# Substitutions in a nanobody against the protease Prp

The target was the ribosomal processing cysteine protease Prp from Lactobacillaceae.

Target sequence: MIQATFEHDDANRIVGFKLTGHADSGPYGSDIVCAAVSALSISTVNGLSTVASVTPIVVSKPDEGGFLSLRMPPVDDYIQERISQALLQSFENGLLDVEKQYSDYILIR

Starting nanobody, numbered sequentially along the chain: QVQLVESGGGLVQAGGSLRLSCTASGRTSNIIFRAWFRQAPGKEREFLATVHWASDNTYYMDSVKGRFTISRDKGKNTVYLQMDSLKPEDTAVYYCTALPFTLGWEQYWGQGTQVTVSS

Structure prediction before any mutation:
Amino acid sequence: MIQATFEHDDANRIVGFKLTGHADSGPYGSDIVCAAVSALSISTVNGLSTVASVTPIVVSKPDEGGFLSLRMPPVDDYIQERISQALLQSFENGLLDVEKQYSDYILIR
Amino acid sequence: QVQLVESGGGLVQAGGSLRLSCTASGRTSNIIFRAWFRQAPGKEREFLATVHWASDNTYYMDSVKGRFTISRDKGKNTVYLQMDSLKPEDTAVYYCTALPFTLGWEQYWGQGTQVTVSS
């Protein structure tokens, strides 16, 4: 099972997330969920830099059960902040939609 | 598969400078971030600086901002860490990393290079 945790600040902005899960996939549905989560997460991480011009702090340790951690730096520019939050909220909503279809394979907290 | 090789560590006096290099080889075309970490004896690994490979956007931790500079040479597949105004507390093993755009969140780590700053 993949677990996704989103961290929020006092203004309810997303300031980080952590993804953990099985490195070895089981049934076919498990493979689809792993692929979807990986693609969404890496695309979001890359988009923070290419679209929002914000460089996040990213750590990944695949040998420890599929681990990806992202922490946002301070974002002082209003436009960069809004773009960053749109990307991060779109990512969270995408994972919630995957959870709706594959609730045995992913949990959003 | 990516191999990362760090170089440039060594012994330097406080106030001195070192430049670390980290050259990537293998399947490097999909790398999106390169970064530097360090680990002092008895402490956890500490993130220092990162660069987005395509855009050259960077971020630095406050502890090294203004003293350390991360840079890239895309032609050599090399990331650098220029370390100026070195202090004894900068003594650590320094690691470079690469995060590719792949399924499964695979991040590569170099072997580490020792930096020792004498007072």

All structures and effects on binding described here were predicted computationally, not measured at the bench.

## F33P + S55G

Binder Phe33, in CDR1, lay against target Val45, Thr55 and Pro56, while Ser55 in CDR2 had no stable partner. Replacing both greatly reduced predicted binding and left no reliable pose. Proline may have distorted CDR1, although its effect could not be separated from that of the glycine.

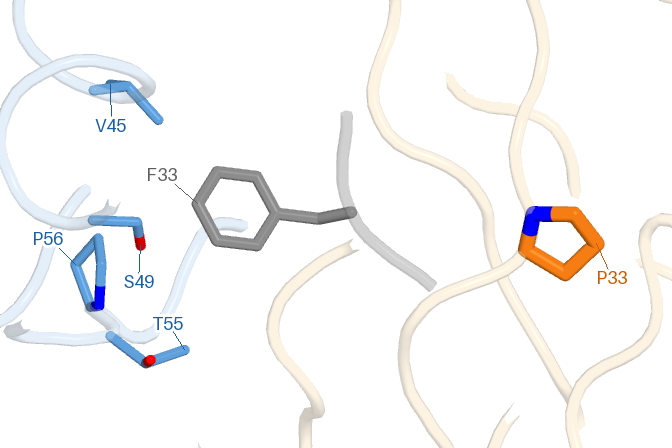
F33P overlaid on the earlier pose near target Val45, Thr55 and Pro56, with the old side chain gray, the new one orange and target residues blue. The close-ups each come from a single predicted structure, whose polar contacts are dashed; some don't hold up in repeat predictions, and the text doesn't count them.

## T50R

Binder Thr50, in CDR2, grazed target Thr55 and Pro56. Arginine was predicted to be severely damaging. The nanobody could not be placed with confidence, perhaps because a long, charged side chain had too little room beside this target loop.

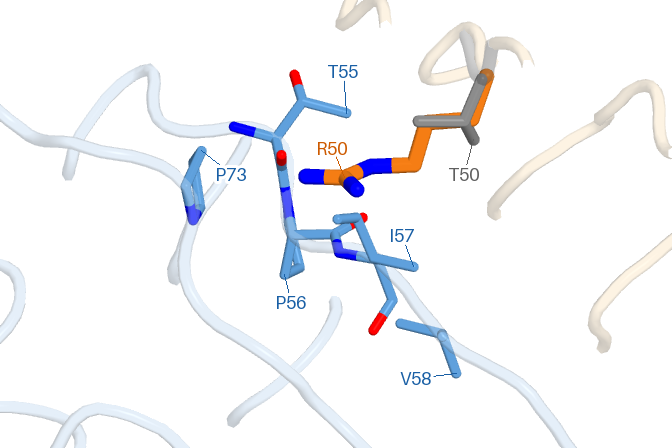
T50R overlaid on the earlier pose near target Thr55, Pro56 and Ile57.

## N57T

The backbone of binder Asn57, in CDR2, hydrogen-bonded to target Thr55. With threonine, predicted binding was essentially unchanged. It kept that bond and added another to Thr55, while binder Phe101 lost contact with target Ser43. The starting design remained the running best.

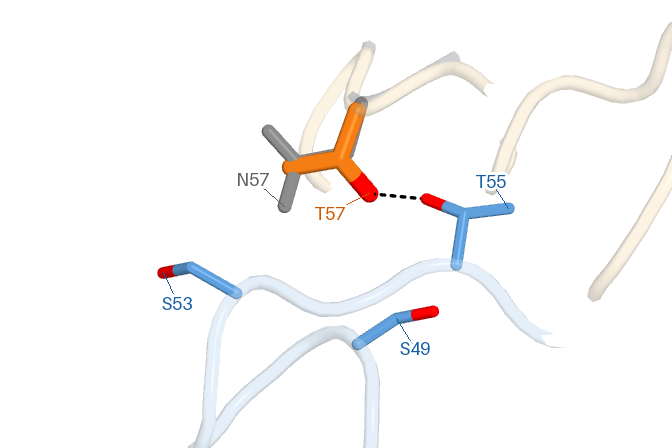
N57T beside target Ser49, Ser53 and Thr55.

## Y59W

Binder Tyr59, in CDR2, rested on target Thr55, Ile57, Pro73 and Pro74. Tryptophan was predicted to impair binding, and no dependable pose emerged. The patch may accommodate a single ring more easily than a broad indole.

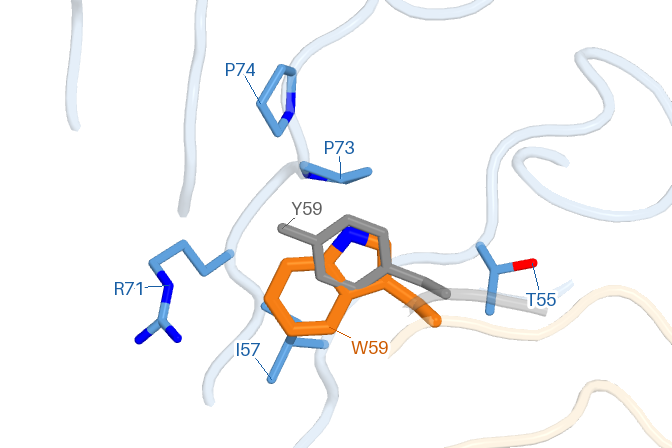
Y59W among target Thr55, Ile57, Pro73 and Pro74.

## F33Y

This substitution added a hydroxyl to the binder ring covering target Val45, Thr55 and Pro56. It was predicted to be tolerated, without benefit, and was not kept. Tyrosine preserved the packing and hydrogen-bonded to target Ser49 and the Val45 backbone. Loss of the bond between binder Gly104 and target Ser38 may have offset these gains.

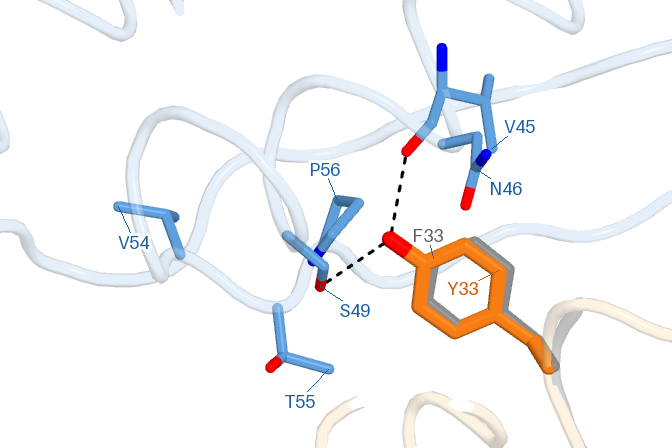
F33Y with target Val45, Ser49, Thr55 and Pro56.

## W105F

Binder Trp105, in CDR3, nestled among target Leu19, Val37, Ser38, Gly66, Phe67 and Leu68, hydrogen-bonding to Ser41 and, through its backbone, to Ser60. Predicted affinity hardly moved with phenylalanine, so tryptophan stayed. The smaller ring lost the Ser41 bond but retained much of the packing and the backbone bond, suggesting that aromatic bulk mattered most here.

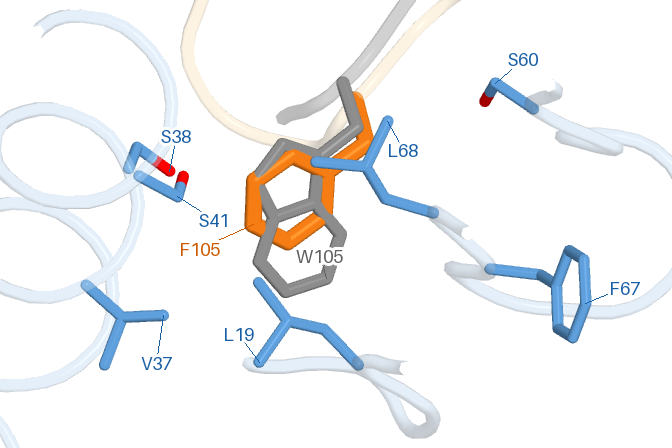
W105F among target Leu19, Val37, Ser41 and Leu68.

## T58A

Binder Thr58, in CDR2, only brushed target Thr55. Alanine left predicted binding about the same and was not adopted. Its contact was equally marginal, so the threonine side chain probably contributed little.

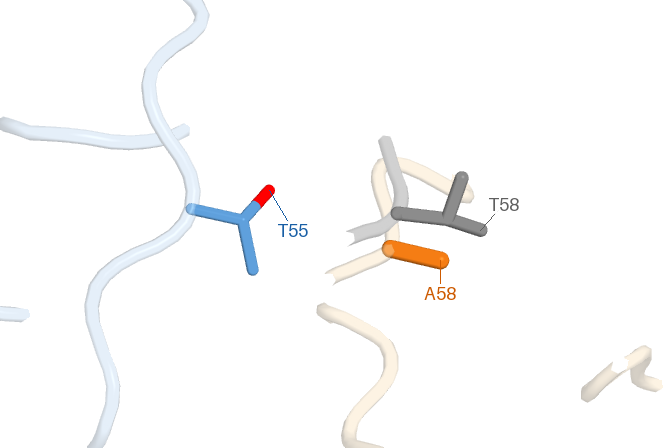
T58A next to target Thr55.

## S55L + G104T

Binder Ser55 lacked a steady contact, whereas the backbone of Gly104, in CDR3, hydrogen-bonded to target Ser38. The pair was predicted to be neutral and was set aside. Leucine reached target Ser49 and Thr50, while threonine gave up the Ser38 bond, which the backbone of binder Leu103 took over. Gains and losses may have balanced.

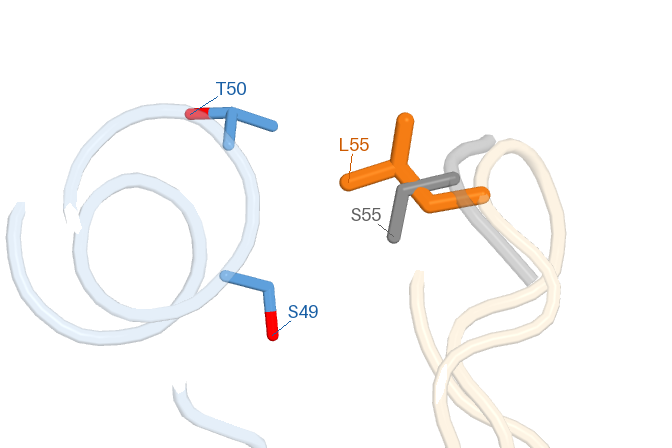
S55L beside target Ser49 and Thr50.

## F101L + L103K

In CDR3, Phe101 leaned on Ile42 and Ser43 of the target helix, and binder Leu103 on target Ser38. Predicted affinity decreased when both were replaced, and the pose became uncertain. Removing the ring or placing a charge near the helix could each have been responsible.

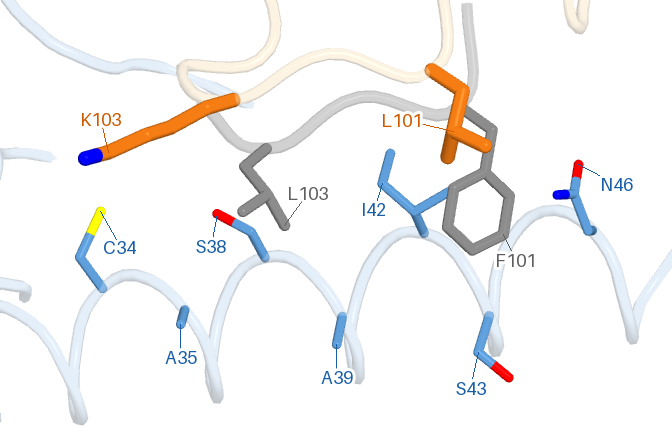
F101L and L103K along target Ala35, Ser38, Ile42 and Ser43.

## I32L + F101L + Q107L

Binder Ile32, in CDR1, touched target Ile42 and Asn46. In CDR3, Phe101 touched target Ile42 and Ser43, and Gln107 hydrogen-bonded to the target Ser60 backbone. With leucine at all three positions, predicted binding was sharply reduced and no convincing complex formed. Leucine cannot make glutamine's side-chain bond, but altered packing on the helix may also have counted.

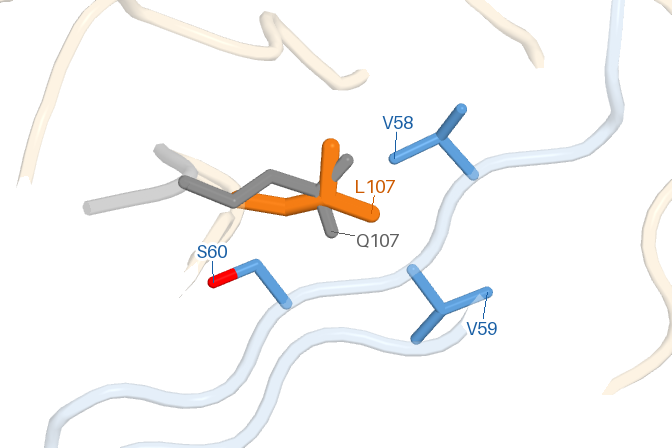
Q107L overlaid on the earlier pose near target Val58, Val59 and Ser60.

## F33Q

Still on the starting design, this variant replaced the binder ring over target Val45, Thr55 and Pro56. Predicted affinity increased greatly, making it the running best.

Glutamine traded the ring's packing for a hydrogen bond to the target Pro56 backbone. Elsewhere, binder Leu103 shifted from target Ser38 to Ala35, and binder Tyr59 and Phe101 each shed a contact. A flexible amide probably suited the exposed loop backbone better than either aromatic ring. Tyrosine had added hydrogen bonds without benefit, so the choice of partner, or relief from bulk, may have been decisive.

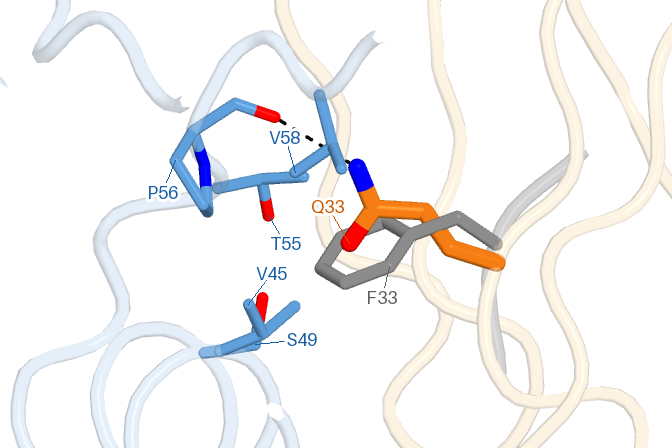
F33Q with target Val45, Thr55, Pro56 and Val58.

## I32T

In the new running best, binder Ile32 sat against target Asn46. The modelled interface deteriorated with threonine. That contact faded, and although others appeared elsewhere, a smaller, polar side chain seemed a poorer cover for the helix.

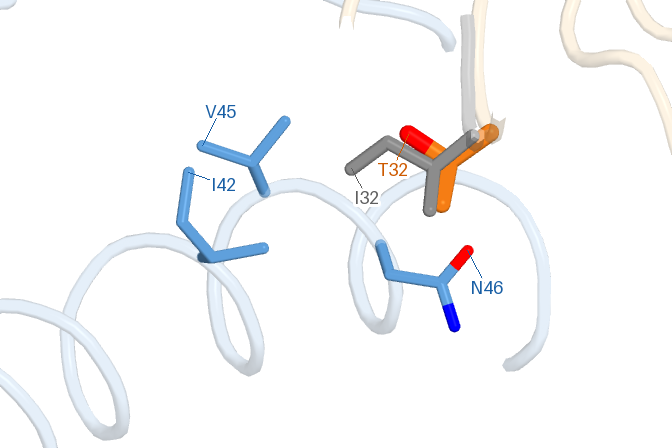
I32T facing target Ile42, Val45 and Asn46.

## W105R

Binder Trp105 now contacted target Ile2, Leu19, Val37, Gly66, Phe67 and Leu68, still bonding to Ser41 and Ser60. Arginine was predicted to be damaging. It found no lasting partner, probably because its charge was ill suited to this largely nonpolar pocket. A new bond from binder Trp109 to the target Ser60 backbone did not compensate.

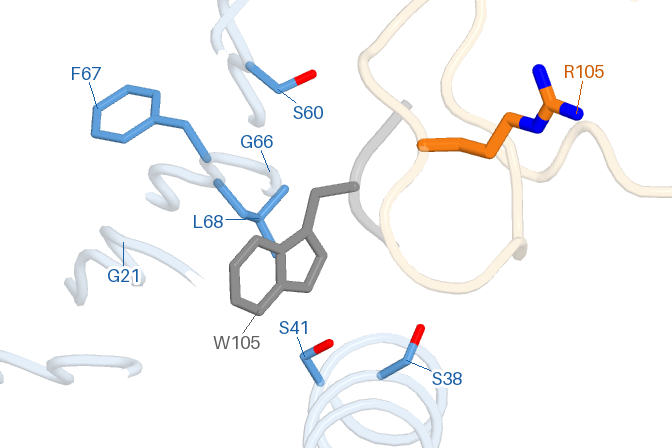
W105R near target Ser41, Ser60, Phe67 and Leu68.

## N57S + G104E + W105F

Binder Asn57 hydrogen-bonded to target Ser49 and Thr55, binder Gly104 to target Ser38, and binder Trp105 filled its pocket. Together, the substitutions reduced predicted binding. Serine bonded only to Thr55, glutamate scarcely reached Ser38, and phenylalanine packed against just target Ile42 and Leu68, keeping the backbone bond to Ser60. Since W105F alone had been tolerated in the starting design, the other changes or the combination may have caused the loss.

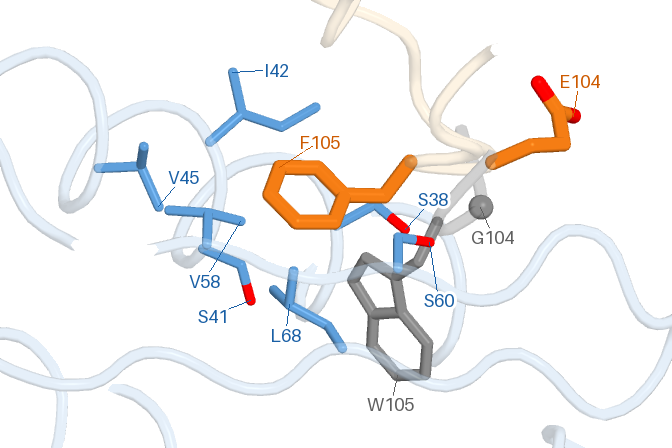
W105F and G104E with target Ser38, Ile42, Ser60 and Leu68.

## T50Q + P100D

Binder Thr50 skimmed target Thr55 and Pro56, and Pro100 in CDR3 lightly met target Ile42. This variant was predicted to impair binding severely and gave no trustworthy pose. Crowding at binder position 50 would agree with the arginine result, though a carboxylate near Ile42 was another possible cause.

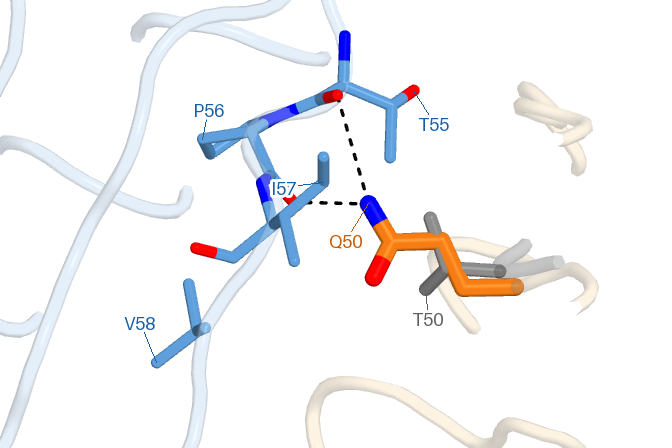
T50Q beside target Thr55, Pro56, Ile57 and Val58.

## S55A + P100V

Binder Ser55 and Pro100 made only glancing contacts, with target Ser49 and Ile42 respectively. Predicted binding was improved, and both substitutions joined F33Q in the running best.

Alanine settled against target Ser49, as did binder Asn57, while valine had no persistent contact. Binder Ile32 and Gln33 gained packing on target Ile42 and Val58 respectively, although CDR3 lost some contacts, including the Gly104 bond to target Ser38. A closer CDR2 fit or a CDR3 freed from proline's constraint could explain the gain; neither substitution was tested alone.

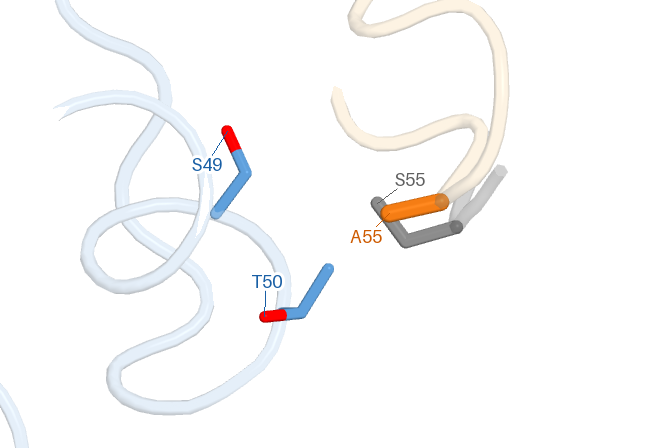
S55A next to target Ser49 and Thr50.

## F101M

Binder Phe101 now covered target Ser38 and Ile42. With methionine, predicted affinity decreased. The new side chain held only Ile42, and binder Ile32, Gln33 and Thr58 each lost a contact, although Ile32 picked up target Asn46. A flat, rigid ring probably braced the nanobody against the helix better than a flexible chain.

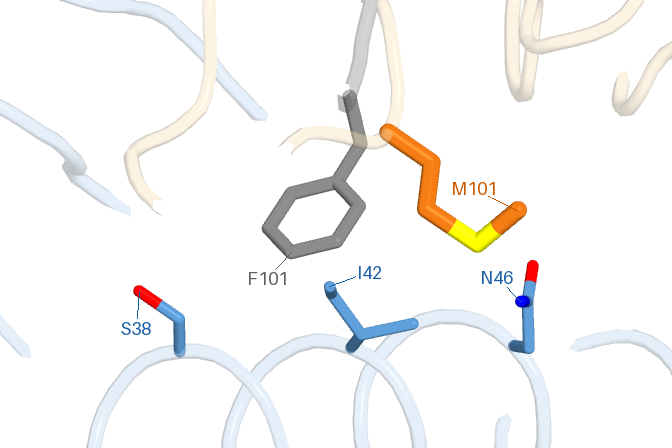
F101M facing target Ser38, Ile42 and Asn46.

## I32V

Binder Ile32 lay on target Ile42. Shortening it to valine was predicted to be tolerated, though it was not carried forward. Valine made only faint contact with target Ile42, Val45 and Asn46. As similarly sized threonine had fared worse in an earlier background, nonpolar character may have mattered more than reach.

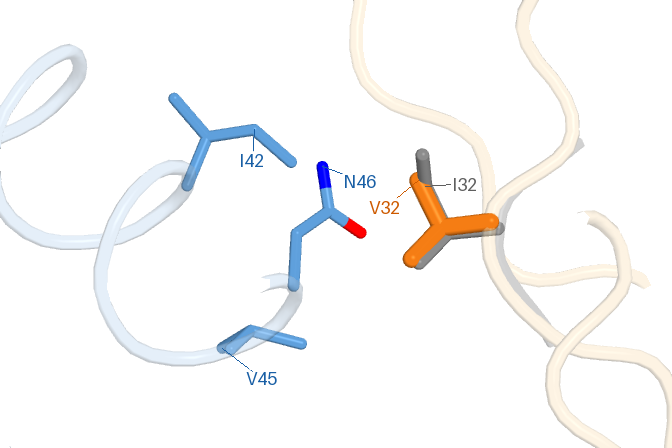
I32V beside target Ile42, Val45 and Asn46.

## A54K + N57T + F101W

Binder Ala54, in CDR2, had no regular partner, binder Asn57 hydrogen-bonded to target Ser49 and Thr55, and binder Phe101 rested on target Ser38 and Ile42. The combination was predicted to be advantageous and became the running best.

Tryptophan kept the ring's packing and added a hydrogen bond to Ser38, which the backbone of binder Leu103 also engaged. Threonine bonded to Ser49 and Thr55 and touched target Ser53, while lysine made no steady contact. The indole offered a plausible explanation, since N57T alone had earlier been neutral, but no variant isolated its contribution.

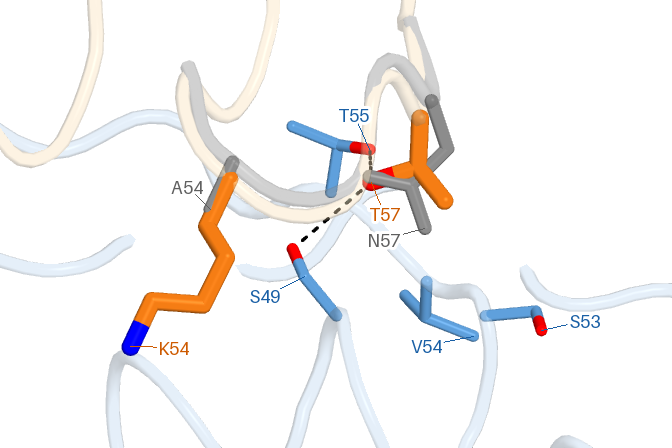
N57T and A54K near target Ser49, Ser53 and Thr55.

## The final design and what the predictions favored

The best design carried F33Q + A54K + S55A + N57T + P100V + F101W, with a confidently modelled interface and predicted binding greatly improved over the start.

Final sequence: QVQLVESGGGLVQAGGSLRLSCTASGRTSNIIQRAWFRQAPGKEREFLATVHWKADTTYYMDSVKGRFTISRDKGKNTVYLQMDSLKPEDTAVYYCTALVWTLGWEQYWGQGTQVTVSS

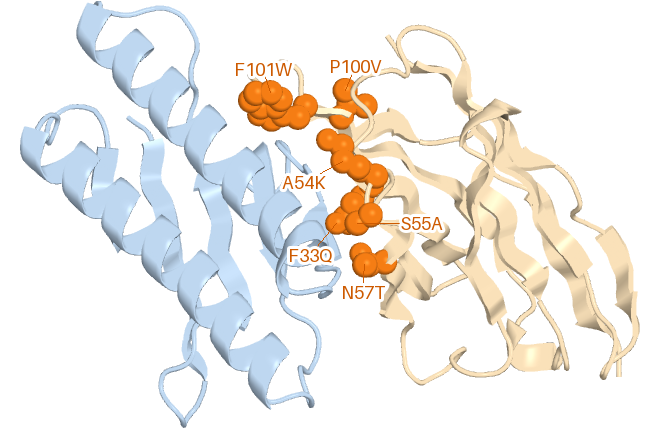
The final complex, with the target pale blue, the binder pale orange and side chains that differ from the start as orange spheres.

The predictions favored aromatic side chains at two CDR3 positions: 105, in the pocket by target Phe67 and Leu68, and 101, against target Ser38 and Ile42. Along the target loop at Thr55 and Pro56 they favored hydrogen bonding, most clearly from binder Gln33, with threonine or asparagine at binder position 57. Nonpolar residues suited binder position 32, and Ala55 and Val100 were favored as a pair. Binder His52, Tyr59 and Gln107 remained in place, holding target Asn46, the Pro73 patch and Ser60 respectively.

Among single binder substitutions, the predictions argued against arginine at 50 or 105, tryptophan at 59, threonine at 32 and methionine at 101. Proline at 33, glutamine at 50, aspartate at 100 and leucine at 101 were also suspect, though they were tried only in combinations.